A phenylalanine in a helix of the target, a bacterial MIP18 family-like domain-containing protein, marks the site where a 68-residue, three-helix minibinder is modelled. Every structure and binding effect described here is computed rather than measured.

Target sequence: MRTELNEVEKRVVEELKKVKDPETGSDIVSLGLVYGMTIEGSYAEIWVSFARRLNVCPFCKAIGWTMIDKITRDIVARLEAMGFRRIKVVESINPSIAYYGGEEEG

Starting binder sequence: SQEMKKMKEKLLSIIQDLPAKRLKRILRDFKDVVEYYKKNPYEATEEQIELSKDMIEAIEKRIAELEN

Modelled complex:
Amino acid sequence: MRTELNEVEKRVVEELKKVKDPETGSDIVSLGLVYGMTIEGSYAEIWVSFARRLNVCPFCKAIGWTMIDKITRDIVARLEAMGFRRIKVVESINPSIAYYGGEEEG
Amino acid sequence: SQEMKKMKEKLLSIIQDLPAKRLKRILRDFKDVVEYYKKNPYEATEEQIELSKDMIEAIEKRIAELEN
Repeated sequence: MRTELNEVEKRVVEELKKVKDPETGSDIVSLGLVYGMTIEGSYAEIWVSFARRLNVCPFCKAIGWTMIDKITRDIVARLEAMGFRRIKVVESINPSIAYYGGEEEG
Repeated sequence: SQEMKKMKEKLLSIIQDLPAKRLKRILRDFKDVVEYYKKNPYEATEEQIELSKDMIEAIEKRIAELEN
């Protein structure tokens, strides 16, 4: 994540520190899961590093997706509460992969 | 085991908050678990398979609730 954050970006980071990973109980910022963000007015795009949780083990993959969906919903709920009106959550190593706010997502 | 019971409780709580579209994707993943381990029985514990079957049942029930 960039080391030069504006005031809005700083506020978003503080809210994301309140989002816990259900598996570990630690917040997603401390875990290094937030790679970066793009914020333009009421639009927020959060870049996350979730792909490493999707192991080839079928059981682990199923657990991983369940946990990713929970974390993603928590991120979105907090950003909506901050007043963002359009939100994307995308994979850092391939931003074409959207966990929320893709082409058909509401 | 106690760890698997805690994991199941977390997963059951999580699916109550997810929309049907997300649940259908997760359902596919758990069905894939059961299908894969039928062919590869030494790669999973009985508890992992049992938990996966329980999740399938719970998710199907939840989807039915959301779409009715």

All mutations are in the binder. Each mutant is compared with the parent sequence, the best design so far.

## Mutant 1

With valine 33 to leucine and glutamine 48 to histidine, is predicted binding worse than the parent's? Yes, far worse. Position 33, in helix 2, still touches the target's Pro58 and Phe59, and position 48, in helix 3, still touches Phe59. Crowding is possible, but neither mutation can be blamed alone. Both are dropped.

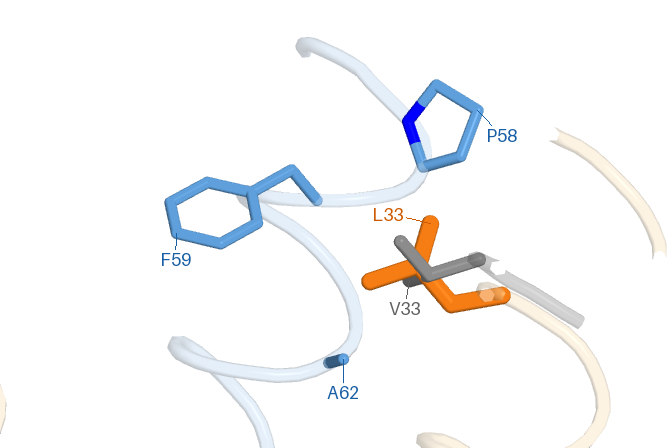
Valine 33 to leucine near the target's Pro58, Phe59 and Ala62, with the old side chain gray, the new one orange and target residues blue. Throughout, dashed lines are the polar contacts of just the one model drawn; only those that persist from model to model count as bonds in the text.

## Mutant 2

Is phenylalanine 30 to proline likely to strengthen binding? No, it is predicted to weaken it greatly. Phe30 rests against the target's Ala62 and Ile63, whereas the proline mutant cannot be placed reliably. Proline probably disrupts helix 2 as well as removing a large nonpolar surface. Phe30 stays.

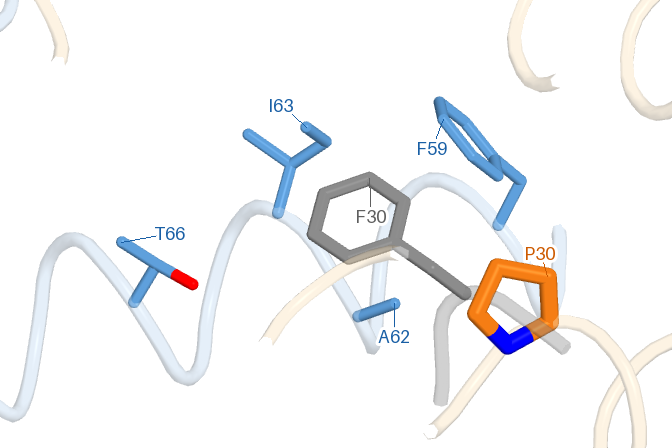
Phenylalanine 30 to proline, with the target's Phe59, Ala62, Ile63 and Thr66.

## Mutant 3

Should we worry about lysine 10 to isoleucine together with tyrosine 42 to serine? No, predicted binding improves, and this becomes the parent sequence. In helix 1, Lys10 hydrogen-bonds to the backbone of the target's Pro22, while Ile10 makes nonpolar contact with Pro22 and Met67. Loop position 42 has no lasting target contact either way, and the binder's Phe30 loses touch with Ile63. This mutant alone cannot apportion the credit.

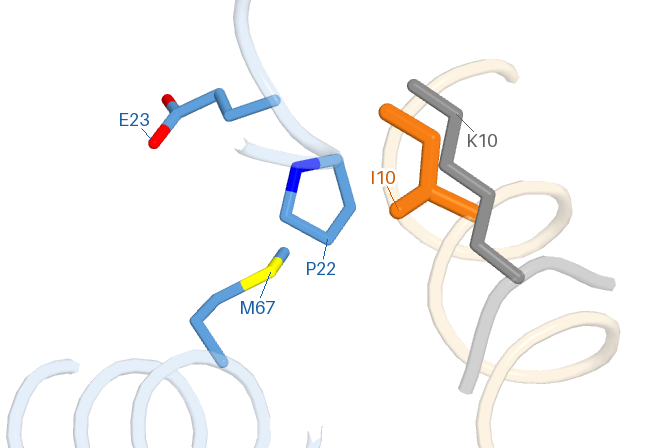
Lysine 10 to isoleucine beside the target's Pro22, Glu23 and Met67.

## Mutant 4

Would isoleucine 10 to lysine make the complex more or less stable? About equally stable, by prediction. Lysine trades contact with the target's Pro22 and Met67 for a hydrogen bond to the Glu23 backbone, and the binder's Phe30 regains Ile63. The tie suggests that Ser42 contributes to the previous gain, though contacts do not show how. Ile10 stays.

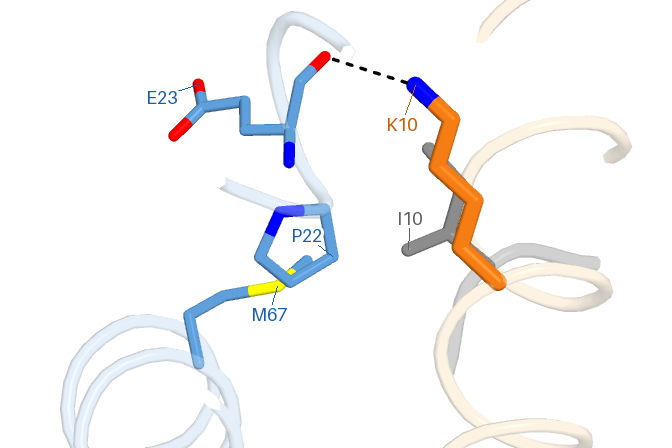
Isoleucine 10 to lysine beside the target's Pro22, Glu23 and Met67.

## Mutant 5

In which direction does leucine 51 to tyrosine push predicted binding? Downward. Both side chains reach from helix 3 to the target's Phe59, and the binder's Leu11 even gains contact with Met67. The rigid, polar-tipped ring may fit Phe59 less well than leucine, which is kept.

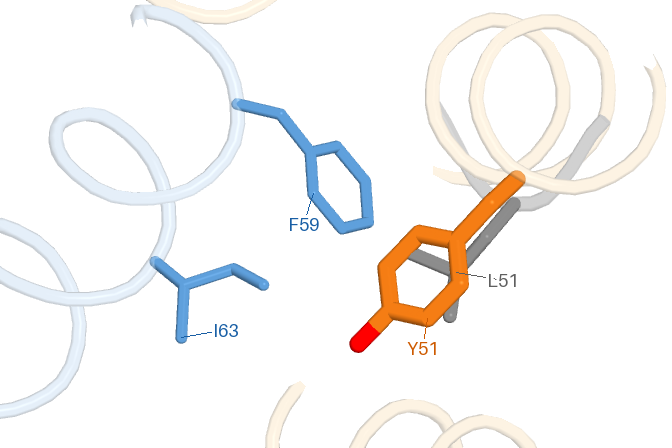
Leucine 51 to tyrosine near the target's Phe59 and Ile63.

## Mutant 6

Is the aspartate 29 to glutamine mutant predicted to bind worse than its parent? No, better, and it becomes the parent sequence. Asp29, in helix 2, touches only the target's Ala62, while Gln29 also reaches Trp65. A longer, uncharged side chain plausibly lies more comfortably against these nonpolar groups.

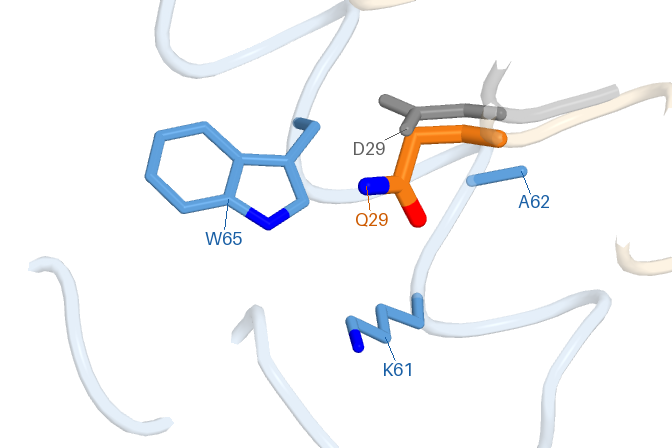
Aspartate 29 to glutamine, with the target's Lys61, Ala62 and Trp65.

## Mutant 7

Are glutamine 48 to valine and leucine 51 to alanine together likely to strengthen binding? No, they probably weaken it. Both positions still touch the target's Phe59, as the binder's Phe30 now does, while Ile26 loses the target's Asp69. Shorter side chains may cover Phe59 less fully, but their effects cannot be separated. Neither is kept.

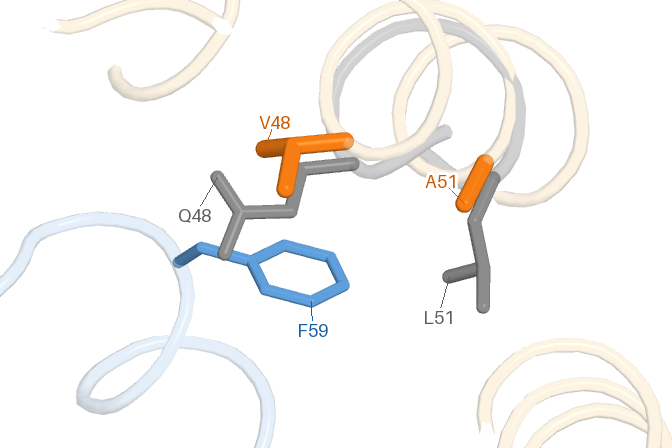
Glutamine 48 to valine and leucine 51 to alanine around the target's Phe59.

## Mutant 8

Is isoleucine 10 to tryptophan cause for concern? Yes, binding is predicted to worsen sharply. Trp10 keeps the target's Pro22 and Met67, but the binder's Met7 loses Glu23 and its Ile14 loses Met67. The bulky ring seems to displace its helix 1 neighbors, so Ile10 remains.

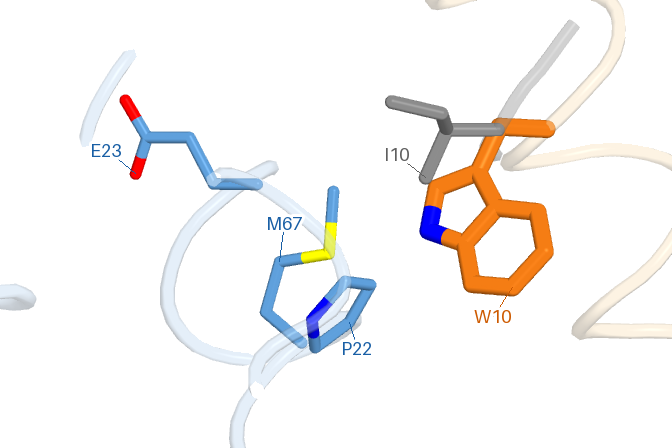
Isoleucine 10 to tryptophan beside the target's Pro22, Glu23 and Met67.

## Mutant 9

What would isoleucine 26 to tryptophan do to the stability of the complex? The modelled complex is much less stable. From helix 2, Trp26 retains the target's Thr66 and Asp69 and adds a hydrogen bond to Asp69, while the binder's Phe30 gains Thr66. However, Leu11 loses the target's Ile63, and Ile14 loses Pro22 and Thr66. The ring probably wedges helix 1 away, costing more than the new bond repays. Ile26 stays.

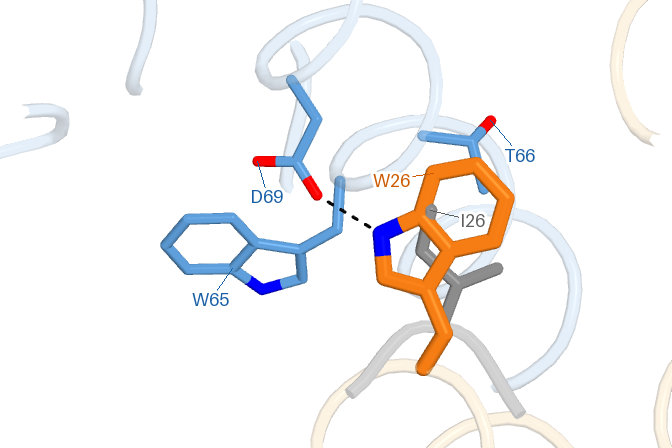
Isoleucine 26 to tryptophan, with the target's Trp65, Thr66 and Asp69.

## Mutant 10

Which way does leucine 11 to alanine move predicted binding? Down. Leu11, in helix 1, lies against the target's Ile63 and Thr66, which alanine only grazes. Although the binder's Phe30 and Tyr37 gain contacts, its Leu18 and Ile26 lose Asp69, its Asp17 loses a salt bridge to Lys70, and its Arg22 nears the like-charged Arg73. The gap apparently lets the binder shift, so Leu11 is retained.

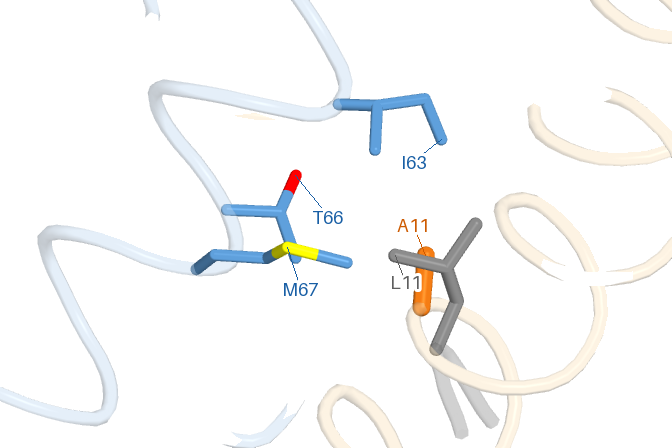
Leucine 11 to alanine near the target's Ile63, Thr66 and Met67.

## Mutant 11

Does valine 33 to alanine give worse predicted binding than the parent? No, it gives better, and the mutant becomes the parent sequence. Ala33 keeps the target's Pro58 and gives up Phe59. The binder's Tyr37 now touches Pro58 and hydrogen-bonds to the Phe59 backbone, and its Arg25 gains Trp65. The smaller side chain probably lets helix 2 settle closer.

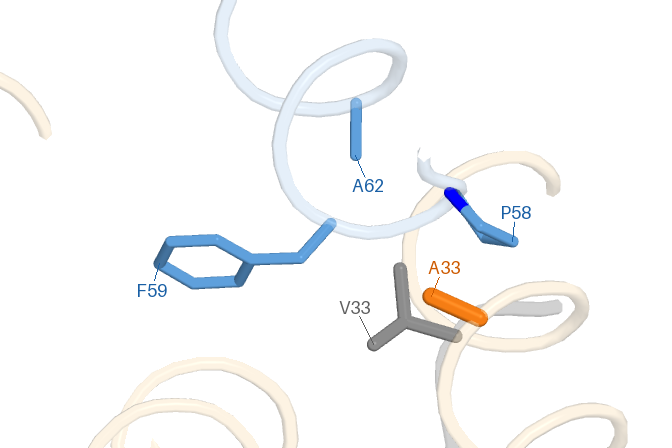
Valine 33 to alanine near the target's Pro58, Phe59 and Ala62.

## Mutant 12

Is alanine 33 to leucine likely to tighten binding? No, the prediction is far weaker binding. Leu33 touches the target's Phe59 as well as Pro58, but the binder's Tyr37 loses both, including its hydrogen bond. Leucine appears to prop the surfaces apart, which could also explain the first mutant. Ala33 stays.

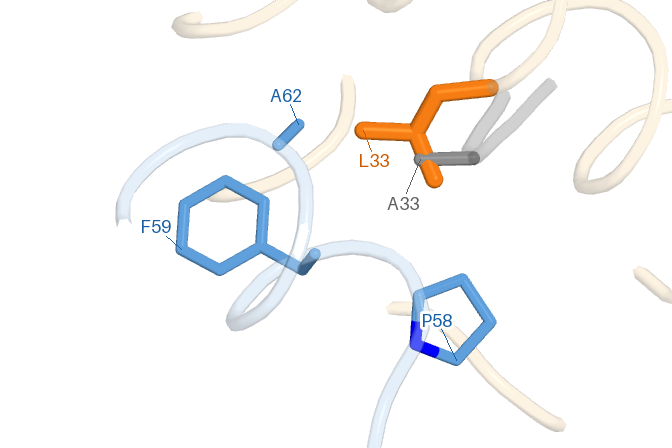
Alanine 33 to leucine near the target's Pro58, Phe59 and Ala62.

## Mutant 13

Should we be wary of glutamate 46 to aspartate? No, predicted binding is essentially unchanged. This helix 3 position has no persistent target contact with either residue, and the charge is preserved. The parent keeps Glu46.

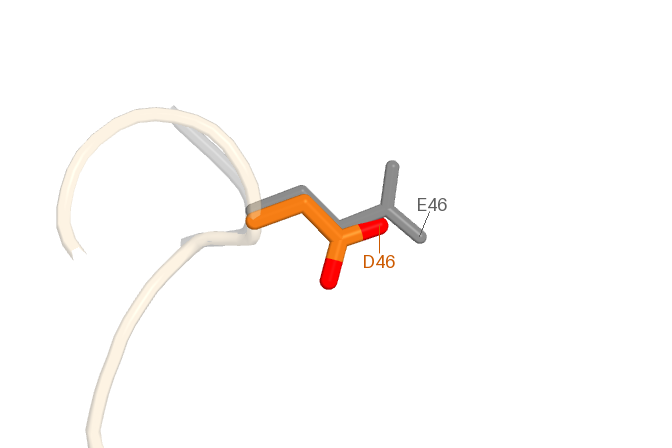
Glutamate 46 to aspartate, with no target residue close enough to draw.

## Mutant 14

Would glutamate 50 to glutamine stabilize or destabilize the complex? Its computed stability is about the same. Neither side chain engages the target consistently from this spot in helix 3, so the charge seems to matter little. Glu50 stays.

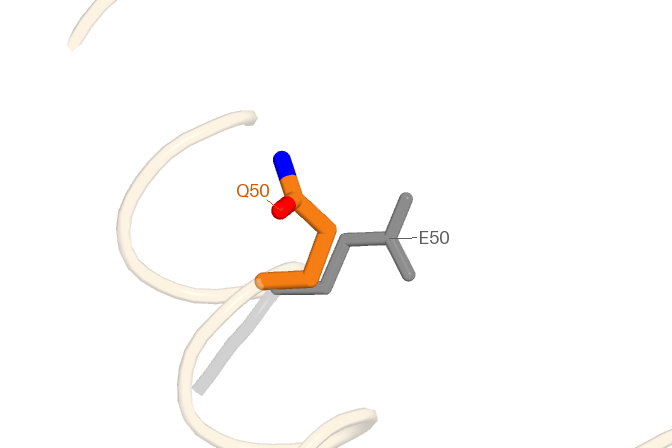
Glutamate 50 to glutamine, with no target residue close enough to draw.

## Mutant 15

Where does aspartate 17 to glutamate take predicted binding? It stays about level. Both helix 1 residues form a salt bridge with the target's Lys70 and hydrogen-bond through their backbone to Arg73. Glutamate also leans against Lys70 but approaches the target's negative Asp74, and these effects may cancel. Asp17 remains.

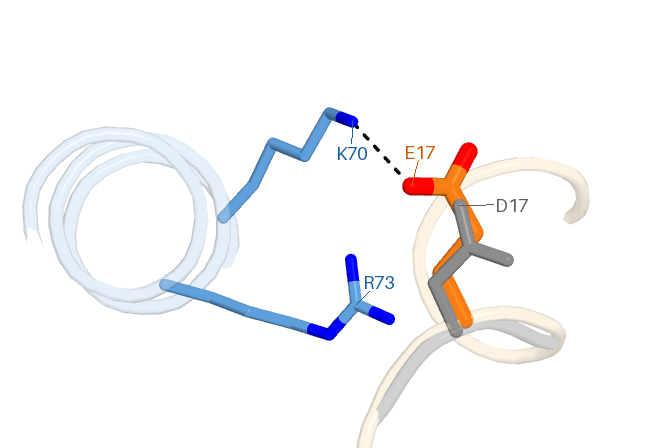
Aspartate 17 to glutamate beside the target's Lys70 and Arg73.

## Mutant 16

Is the alanine 33 to methionine mutant a poorer predicted binder than its parent? Yes, much poorer. Met33 adds the target's Phe59 to its Pro58 contact, and the binder's Pro19 gains Arg73. These gains do not explain the drop, but valine, leucine and methionine all trail alanine here, suggesting limited room. Ala33 is kept.

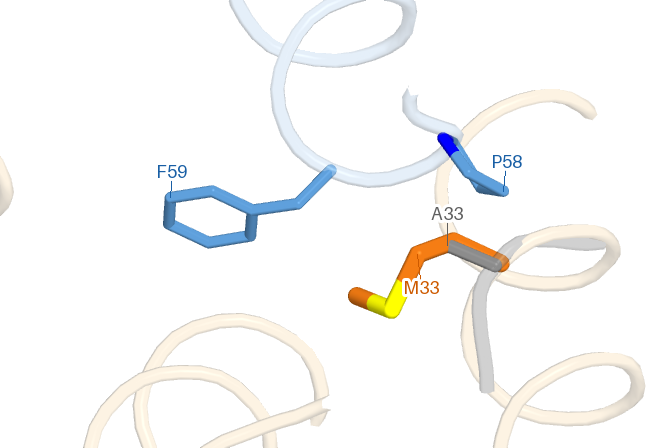
Alanine 33 to methionine near the target's Pro58 and Phe59.

## Mutant 17

Is glutamine 29 to tryptophan likely to strengthen binding? No, it is expected to weaken it substantially. Trp29 still touches the target's Ala62 and Trp65, but the binder's Arg25 loses Trp65, its Leu18 loses Asp69, and its Arg22 loses a hydrogen bond to the Tyr99 backbone. The ring probably pushes the start of helix 2 outward. Gln29 stays.

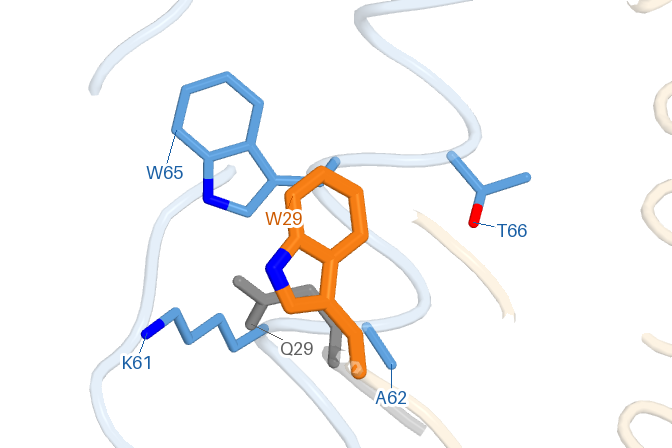
Glutamine 29 to tryptophan, with the target's Lys61, Ala62, Trp65 and Thr66.

## What the predictions favor

The best design is mutant 11, predicted to bind far better than the starting binder through a confidently modelled interface. It carries lysine 10 to isoleucine, aspartate 29 to glutamine, valine 33 to alanine and tyrosine 42 to serine.

Final binder sequence: SQEMKKMKEILLSIIQDLPAKRLKRILRQFKDAVEYYKKNPSEATEEQIELSKDMIEAIEKRIAELEN

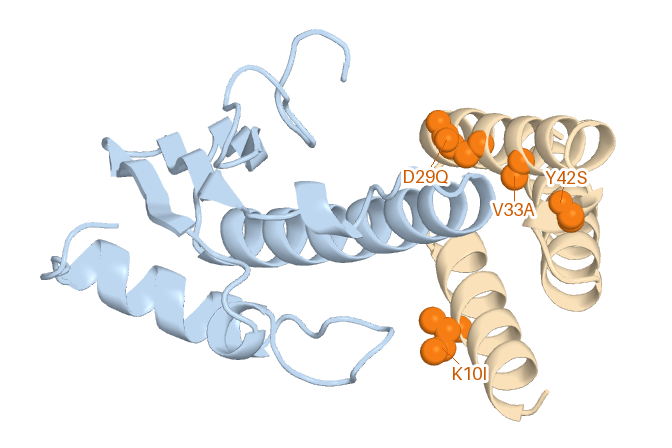
The final complex, with the target pale blue, the binder pale orange and side chains that differ from the start as orange spheres.

The predictions favor snug nonpolar coverage of the target's helical face. The binder's Leu11, Ile14, Ile26 and Phe30 together cover Ala62, Ile63, Thr66 and Met67, while Gln48 and Leu51 flank Phe59. Position 33 does best as alanine against the target's Pro58, with Tyr37 bonding to the Phe59 backbone. Position 29 does best as glutamine beside the target's Trp65.

Complementary charges border this patch. Either acidic residue at binder position 17 pairs with the target's Lys70, and Arg22 and Arg25, both untested, pair with its Asp69. Binder position 10 accepts isoleucine or lysine, and positions 46 and 50 tolerate the conservative changes tried.

The predictions disfavor tryptophan at binder positions 10, 26 and 29, larger side chains at 33, proline at 30, tyrosine at 51, and shrinking Leu11 or the Gln48 and Leu51 pair. Each side chain should fill its space without displacing its neighbors.